Fitting an antibody to a Rhizobium BON domain protein

An arginine stood out from a helix of our target, a BON domain-containing protein from Rhizobium. Its long, charged side chain lay among small alanines and a valine, and the binder facing it was an antibody Fv.

The target sequence: MVFKPGTFFGEQPEIEVEFKNHAKLEEDIANALAVAGGIDAADVNVTVDGAGVVLSGSVATQEEIARATAVAEAISGTHPVRNDIAIG

The starting antibody: VH: EVKLEESGGGLVQPGGSMKLSCVASGIFFDVTGMSWVRQSPEKGLEWVAEIRIKLFNLATHYAASVKGRFTISRDDSKSSVYLQMNNLRPEDTGIYYCTTLRGPGRALLYWGQGTSLTVSS VL: DIVLTQSPASLAVSLGQRATISCRASESVEYEGYNFLNWFQQRPGQPPKLLIYAASKLASGVPARFSGSGSGTDFSLNIHPMEEDDTAMYFCQQSKGYSLTFGGGTKLEIK

Predicted starting complex, target first:
Amino acid sequence: MVFKPGTFFGEQPEIEVEFKNHAKLEEDIANALAVAGGIDAADVNVTVDGAGVVLSGSVATQEEIARATAVAEAISGTHPVRNDIAIG
Amino acid sequence: EVKLEESGGGLVQPGGSMKLSCVASGIFFDVTGMSWVRQSPEKGLEWVAEIRIKLFNLATHYAASVKGRFTISRDDSKSSVYLQMNNLRPEDTGIYYCTTLRGPGRALLYWGQGTSLTVSS
Amino acid sequence: DIVLTQSPASLAVSLGQRATISCRASESVEYEGYNFLNWFQQRPGQPPKLLIYAASKLASGVPARFSGSGSGTDFSLNIHPMEEDDTAMYFCQQSKGYSLTFGGGTKLEIK
Repeated sequence: MVFKPGTFFGEQPEIEVEFKNHAKLEEDIANALAVAGGIDAADVNVTVDGAGVVLSGSVATQEEIARATAVAEAISGTHPVRNDIAIG
Repeated sequence: EVKLEESGGGLVQPGGSMKLSCVASGIFFDVTGMSWVRQSPEKGLEWVAEIRIKLFNLATHYAASVKGRFTISRDDSKSSVYLQMNNLRPEDTGIYYCTTLRGPGRALLYWGQGTSLTVSS
Repeated sequence: DIVLTQSPASLAVSLGQRATISCRASESVEYEGYNFLNWFQQRPGQPPKLLIYAASKLASGVPARFSGSGSGTDFSLNIHPMEEDDTAMYFCQQSKGYSLTFGGGTKLEIK
């Protein structure tokens, strides 16, 4: 884990995360889904496009769908989150 | 349905202390950032403090007017956020809302009904 | 801190007409193409409620007669058509700066 002095982060911490390129944002959301717990994220896919973040794939329960959306929203910044996950 | 319920407000003398609590339900609290915002007739709405989620190392941030005097904390096992307020001043008087940071752009999406704090001799 | 100045302080609008509320920021609230400007409604005795985020995006469950526009430092909230339930205080709020700051509010009522 790497800590940075808090000059720029102290002023705009979440905005910087929110403006990563689409591939980096996809990776960050996928990592958050994997480590947050309460979701079997093995079959969840994250796609980021100009309209927002799309979650797809499958999970076991409706609660897992809702939690995946909440986790993605914690990371997505200004990008809306669309949930296309199926229960499977 | 999302509910945020604040408690702990009241009347306190200048220089005193008070701790506010907010219990959340209907959200995934452990992945929801939390904030306190206060409102007074004189200053309107003022952001006070925020606390991030565990993914962001529970980082805290404070308005300059309260830094060093107020401490925000959270207990995810109780779905609760707290505001410890020390060395209170009359200008801290107002209604204190707990709010969520969930949503795009640090949006303050869900708000509690507020708890009133009066700091007066 | 980024200062937000709302105008007018008070506005009366006839039912069915358009209400326009302005918010000016002391410095740009835009960063990399995104405007960190939100709008809230506060009815008497209630907490604020989010209406618009990212300058122009409608929050979930908010009627389409609310709209937001602007960029950088100059923003507007529009309500059309004006309905009786829209009598409230309205606040702009920015989230670009370290401190989240609010405008002073605009009281909107039926003429």

All structures here were computed, and every shift in binding was a prediction, not a measurement. HC and LC mark the antibody's heavy and light chains, each numbered sequentially, and residues without either label belong to the target.

At the start, HC Asp30 formed a salt bridge with that arginine, Arg67, while HC Phe28 and HC Val31 rested on the same helix. The light chain lay against loops, around Phe19 and Thr78. Each design was made from the best one so far, the baseline, and compared with it.

The first design paired HC F28N with HC G105I, and it ranked worse. In CDR-H1, HC Phe28 had covered Ala66, Arg67 and Ala70, while HC Gly105 in CDR-H3 had grazed Glu18 and Gly77. The variant could not be placed reliably, so neither substitution could be singled out.

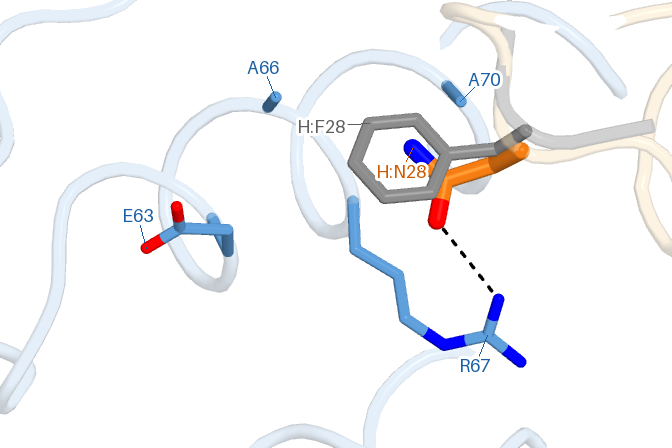
HC F28N beside Glu63, Ala66, Arg67 and Ala70, with the old side chain in gray, the new one in orange and target residues in blue. Throughout, dashed lines are the polar contacts of just the one model drawn; a bond that most other predictions lack is treated as absent in the text.

HC G105D with LC Y98R left predicted affinity about unchanged. The aspartate found no lasting partner, and the CDR-L3 position traded Glu11 for Glu14. The antibody shifted, bringing HC Pro104 against Ala74, Ile75 and Gly77, but the starting design remained the baseline.

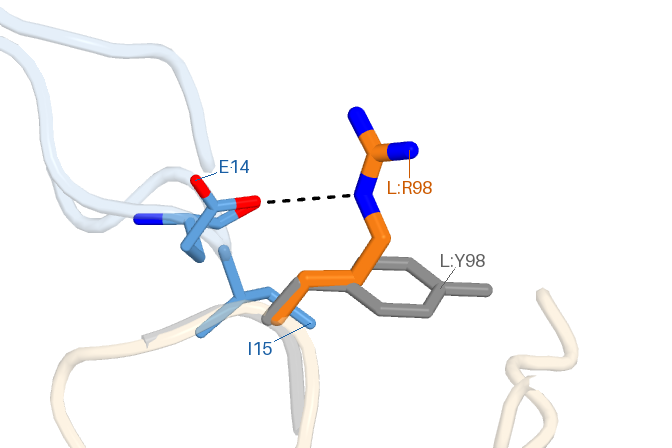
LC Y98R near Glu14 and Ile15, with the old binder laid onto the new pose.

Together, HC D30W, HC V31P and HC R106Y were predicted to destabilize the complex greatly. The original residues had, respectively, paired with Arg67, covered Ala70 and Val71, and brushed Glu14. No trustworthy pose emerged. Losing the salt bridge or constraining CDR-H1 with proline may have contributed.

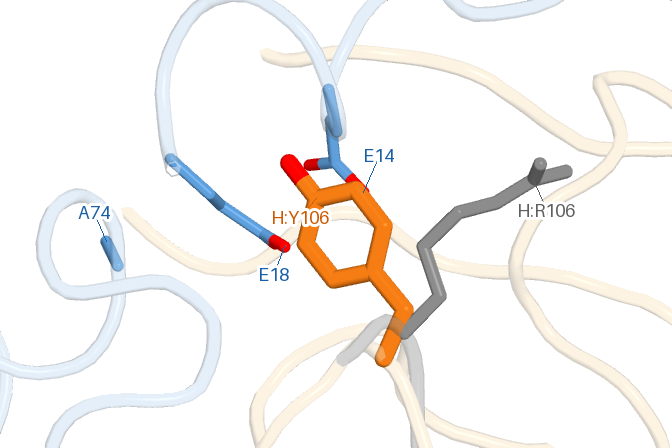
HC R106Y with Glu14, Glu18 and Ala74, the variant laid onto the earlier design's pose.

HC G105T on its own ranked better. Where glycine had hardly reached the target, threonine rested on Thr78, and a shift in pose brought HC Pro104 onto Ala74 and Gly77. A small branched side chain probably filled space beside this target loop. This design became the baseline.

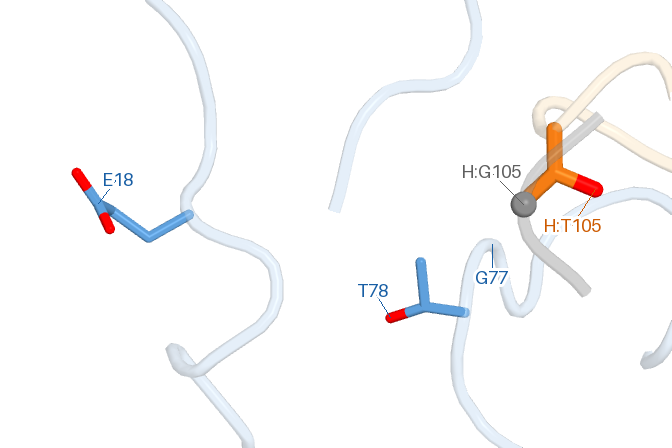
HC G105T beside Glu18, Gly77 and Thr78.

Next came LC K96R, which ranked about the same. The CDR-L3 lysine had leaned on Phe9, whereas arginine held no steady contact, suggesting that this interaction mattered little. Lysine stayed.

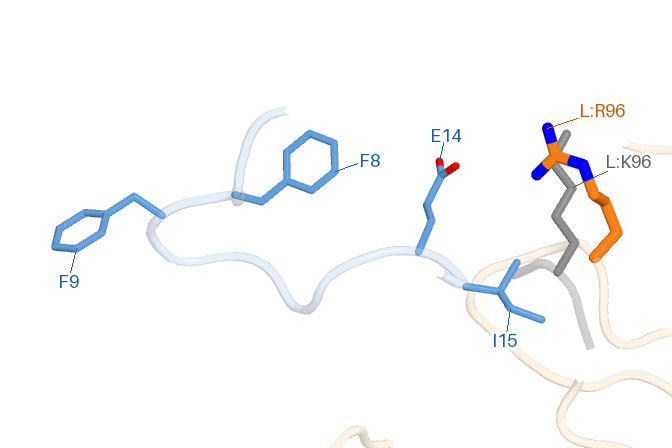
LC K96R with Phe8, Phe9, Glu14 and Ile15.

LC Y31S, in CDR-L1, was expected to leave affinity much as it was. Tyrosine had touched Phe8, Phe9 and Phe19, and serine kept only Phe19. As the pose moved, HC Phe56 met Ile75, perhaps offsetting the lost aromatic packing. The baseline was unchanged.

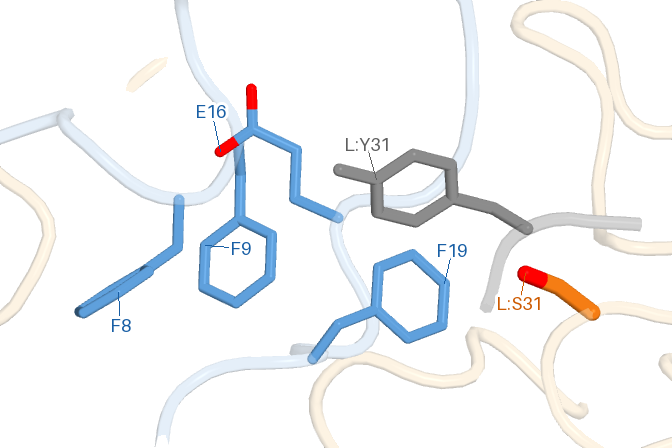
LC Y31S among Phe8, Phe9, Glu16 and Phe19.

A design combining HC F56L, HC A59W and HC T105I was predicted to stabilize the complex. In CDR-H2, leucine settled on Ile75 where phenylalanine had skimmed Ala74, and tryptophan reached Pro13 where alanine had lacked a partner. Isoleucine kept Thr78 and added Gly77. In the shifted pose, HC Leu55 also met Val35, and HC Arg102 formed a salt bridge with Glu73. Better nonpolar packing was a plausible cause, though no single substitution could take the credit. All three were carried forward.

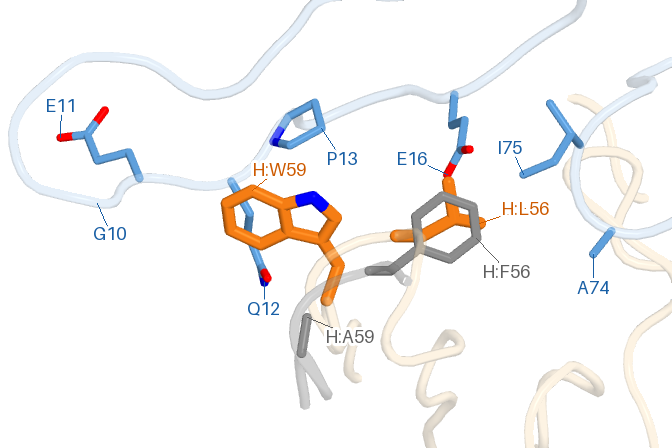
HC F56L and HC A59W with target residues including Gln12, Pro13, Ala74 and Ile75.

HC F28R with HC D30K ranked far worse. The phenylalanine had spanned Glu63, Ala66, Arg67 and Ala70, and the aspartate had paired with Arg67. Two positive charges near that arginine could have repelled it, but there was no dependable pose to show this.

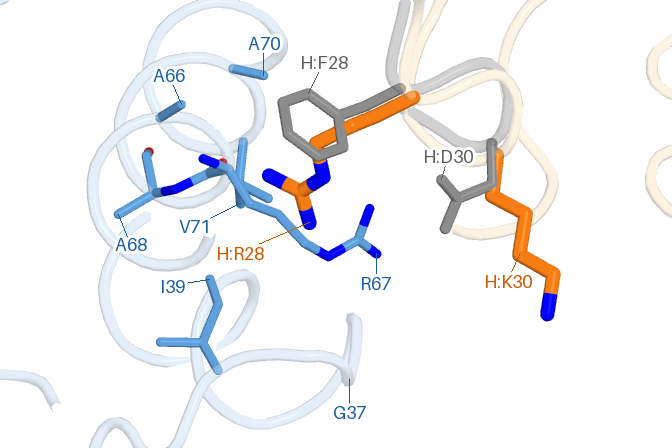
HC F28R and HC D30K near Ala66, Arg67, Ala70 and Val71, the variant laid onto the earlier design's pose.

With LC E32D and LC K96W, predicted stability scarcely moved. The CDR-L1 glutamate had formed a salt bridge with Lys20, while the shorter aspartate merely grazed Phe19. Tryptophan brushed Val2, replacing a lysine that by then had no steady partner. Neither substitution was kept.

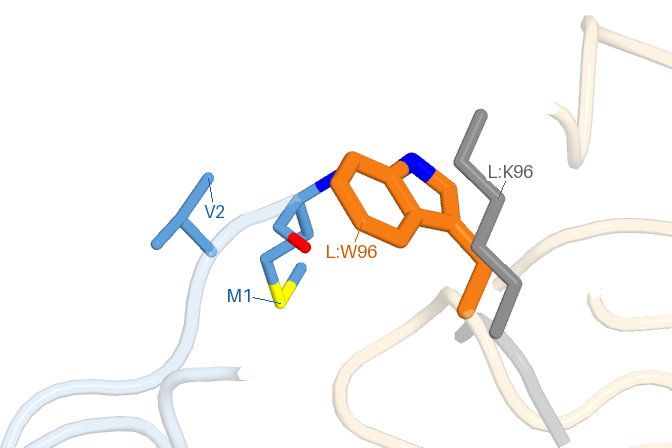
LC K96W beside Met1 and Val2.

HC F28D alone was expected to reduce affinity sharply. The ring that had lain along the helix from Glu63 to Ala70 was gone, and the variant's placement was uncertain. A short, charged side chain probably made a poor cover for alanine methyl groups and the hydrocarbon stem of Arg67.

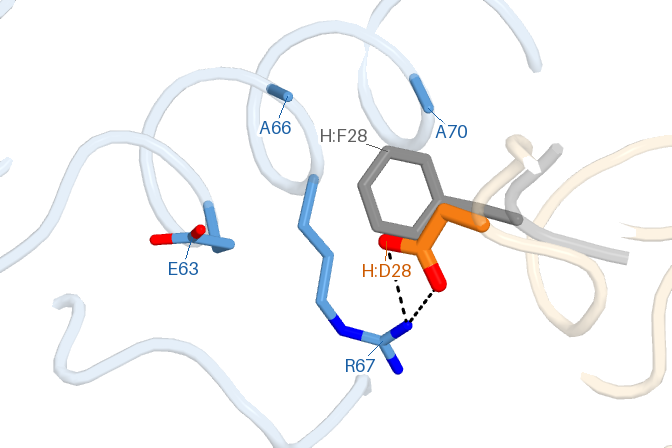
HC F28D with Glu63, Ala66, Arg67 and Ala70.

The pairing of HC V31L and LC F36T ranked far worse. Leucine retained valine's contacts with Ala70 and Val71 and added Arg67, but threonine lost the hold that the CDR-L1 phenylalanine had on Thr78. The antibody moved, separating HC Leu55 from Val35 and HC Ile105 from Gly77. Extra bulk at the helix, the missing ring, or both could have been responsible.

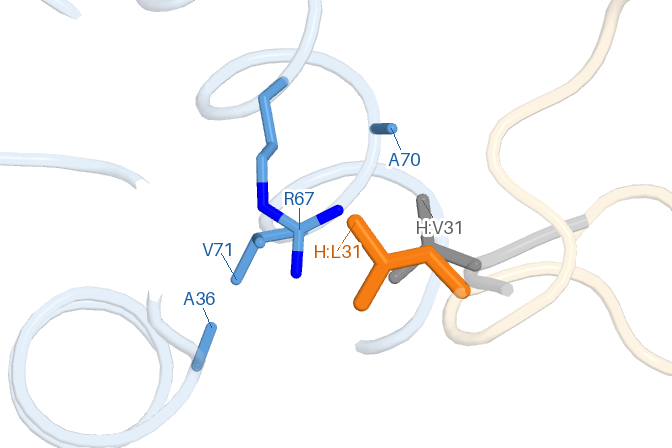
HC V31L near Ala36, Arg67, Ala70 and Val71.

In CDR-H3, HC P104L was expected to enhance affinity. Leucine preserved proline's contacts with Ile75 and Gly77 and also reached Phe3. Its longer nonpolar side chain seemed to suit this hydrophobic patch, although freeing the backbone from proline may also have helped. It joined the baseline.

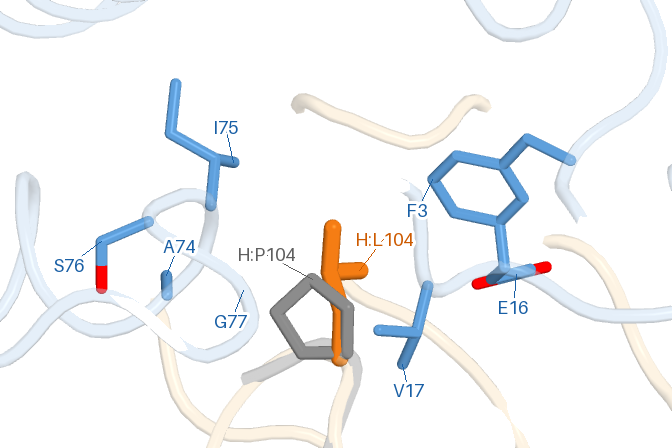
HC P104L with target residues including Phe3, Val17, Ile75 and Gly77.

LC Y31S returned alongside LC A59E, and the design ranked better. Serine exchanged tyrosine's packing on Phe19 for a hydrogen bond to Glu18, while the CDR-L2 position had no steady contact before or after. In the new pose, LC Glu32 left Phe19 for a salt bridge with Lys20, and the bridges from HC Arg52 to Glu16 and HC Arg102 to Glu73 disappeared. Since serine alone had made no difference on an earlier baseline, the source of the gain was unclear. Both substitutions were kept.

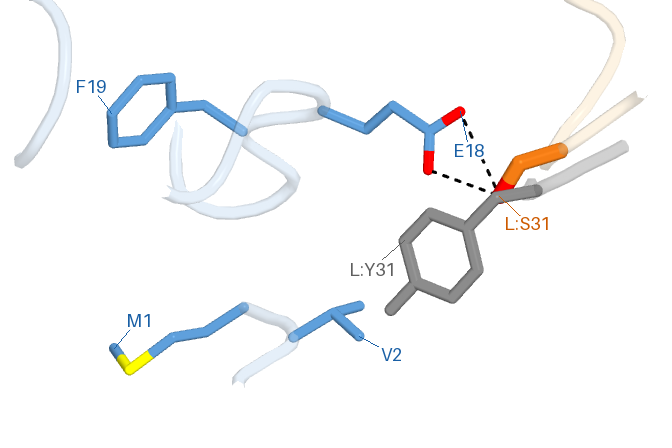
LC Y31S with Met1, Val2, Glu18 and Phe19.

HC F28M plus LC E32K was predicted to destabilize the complex. Methionine held Ala66 and Arg67 but gave up Glu63 and Ala70. Lysine lay against Phe19, without glutamate's bridge to Lys20. Either reduced helix coverage or the charge reversal might have explained the decline.

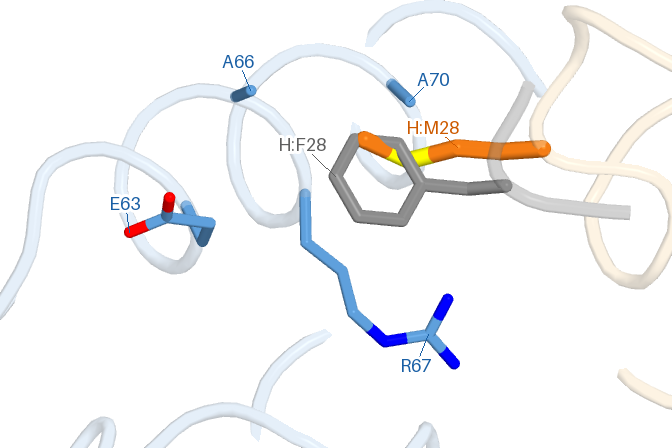
HC F28M beside Glu63, Ala66, Arg67 and Ala70.

The single substitution HC F28E ranked far worse. Glutamate touched Arg67 and Ala70 and even formed a salt bridge with the arginine, but it lost Glu63 and Ala66, and LC Glu32 parted from Lys20. A complementary charge apparently could not replace the broad face of the ring.

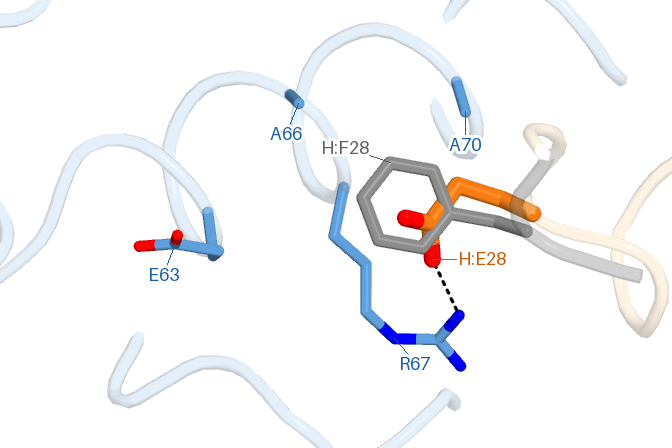
HC F28E with Glu63, Ala66, Arg67 and Ala70.

For HC W59D, expected affinity stayed roughly level. Tryptophan had covered Gln12, Pro13 and Ile15, whereas aspartate made no lasting contact, and the shifted pose lacked the Lys20 bridge. The contacts did not explain why this cost so little. Tryptophan remained in the baseline.

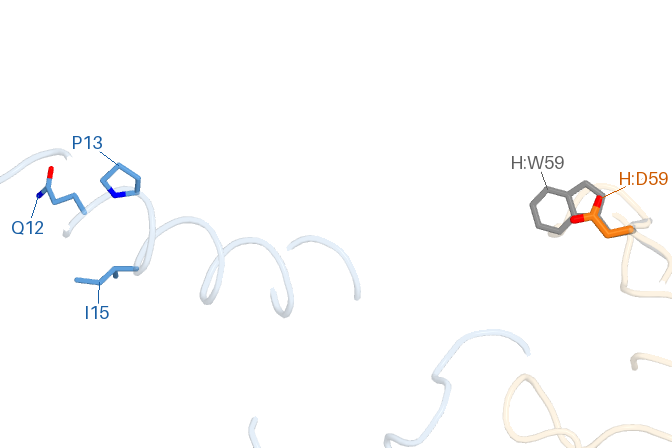
HC W59D near Gln12, Pro13 and Ile15.

HC R52K, in CDR-H2, ranked about even with the baseline. Arginine had only brushed Ile15, and lysine found no steady partner. The pose moved and the Lys20 bridge again opened without an evident penalty. The substitution was not adopted.

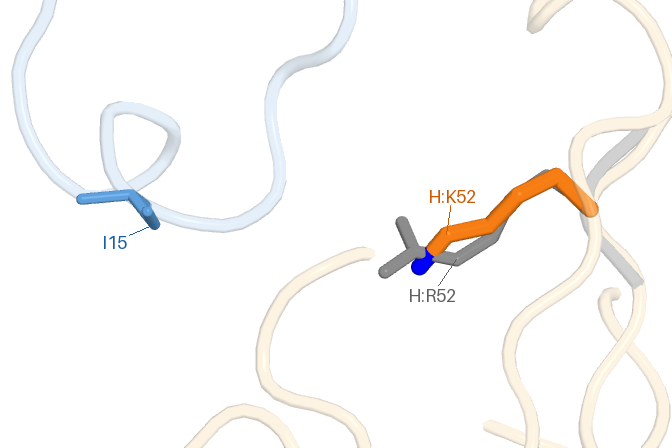
HC R52K beside Ile15.

The best design overall therefore carried HC F56L, HC A59W, HC P104L, HC G105I, LC Y31S and LC A59E. It ranked far better than the start, and its interface was modelled with confidence.

Its sequence: VH: EVKLEESGGGLVQPGGSMKLSCVASGIFFDVTGMSWVRQSPEKGLEWVAEIRIKLLNLWTHYAASVKGRFTISRDDSKSSVYLQMNNLRPEDTGIYYCTTLRGLIRALLYWGQGTSLTVSS VL: DIVLTQSPASLAVSLGQRATISCRASESVESEGYNFLNWFQQRPGQPPKLLIYAASKLESGVPARFSGSGSGTDFSLNIHPMEEDDTAMYFCQQSKGYSLTFGGGTKLEIK

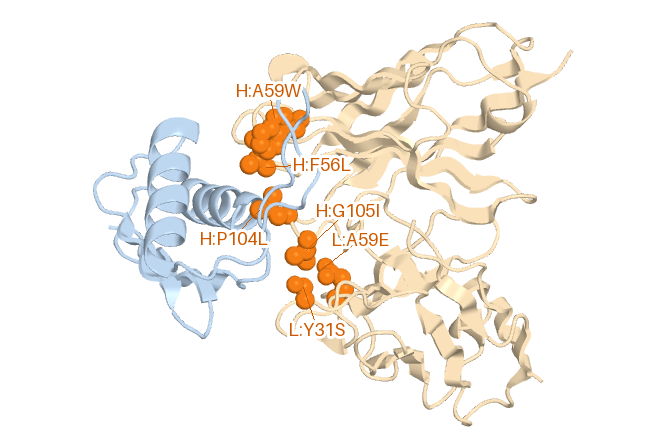
The whole final complex, with the target in pale blue, the binder in pale orange and side chains that differ from the start as orange spheres.

So what did this target want from a binder? At the Arg67 helix, the predictions favored the aromatic ring of HC Phe28, accompanied by acidic HC Asp30 and compact HC Val31, although those two were never varied alone. Around Ile75, Gly77 and Thr78, they favored branched side chains in CDR-H3: leucine at HC position 104, and threonine or isoleucine at HC position 105. LC Tyr34 and LC Phe36 added aromatic packing on Thr78, and HC Leu55 and HC Leu56 covered nonpolar surface at Ala32, Val35 and Ile15.

The predictions were more tolerant at HC positions 52 and 59 and LC position 96, and the Lys20 salt bridge appeared dispensable. They argued most clearly against replacing HC Phe28 with a charged residue, even one able to pair with Arg67. On the less direct evidence of combined substitutions, they also discouraged giving up HC Asp30, or enlarging HC Val31 while removing the ring of LC Phe36.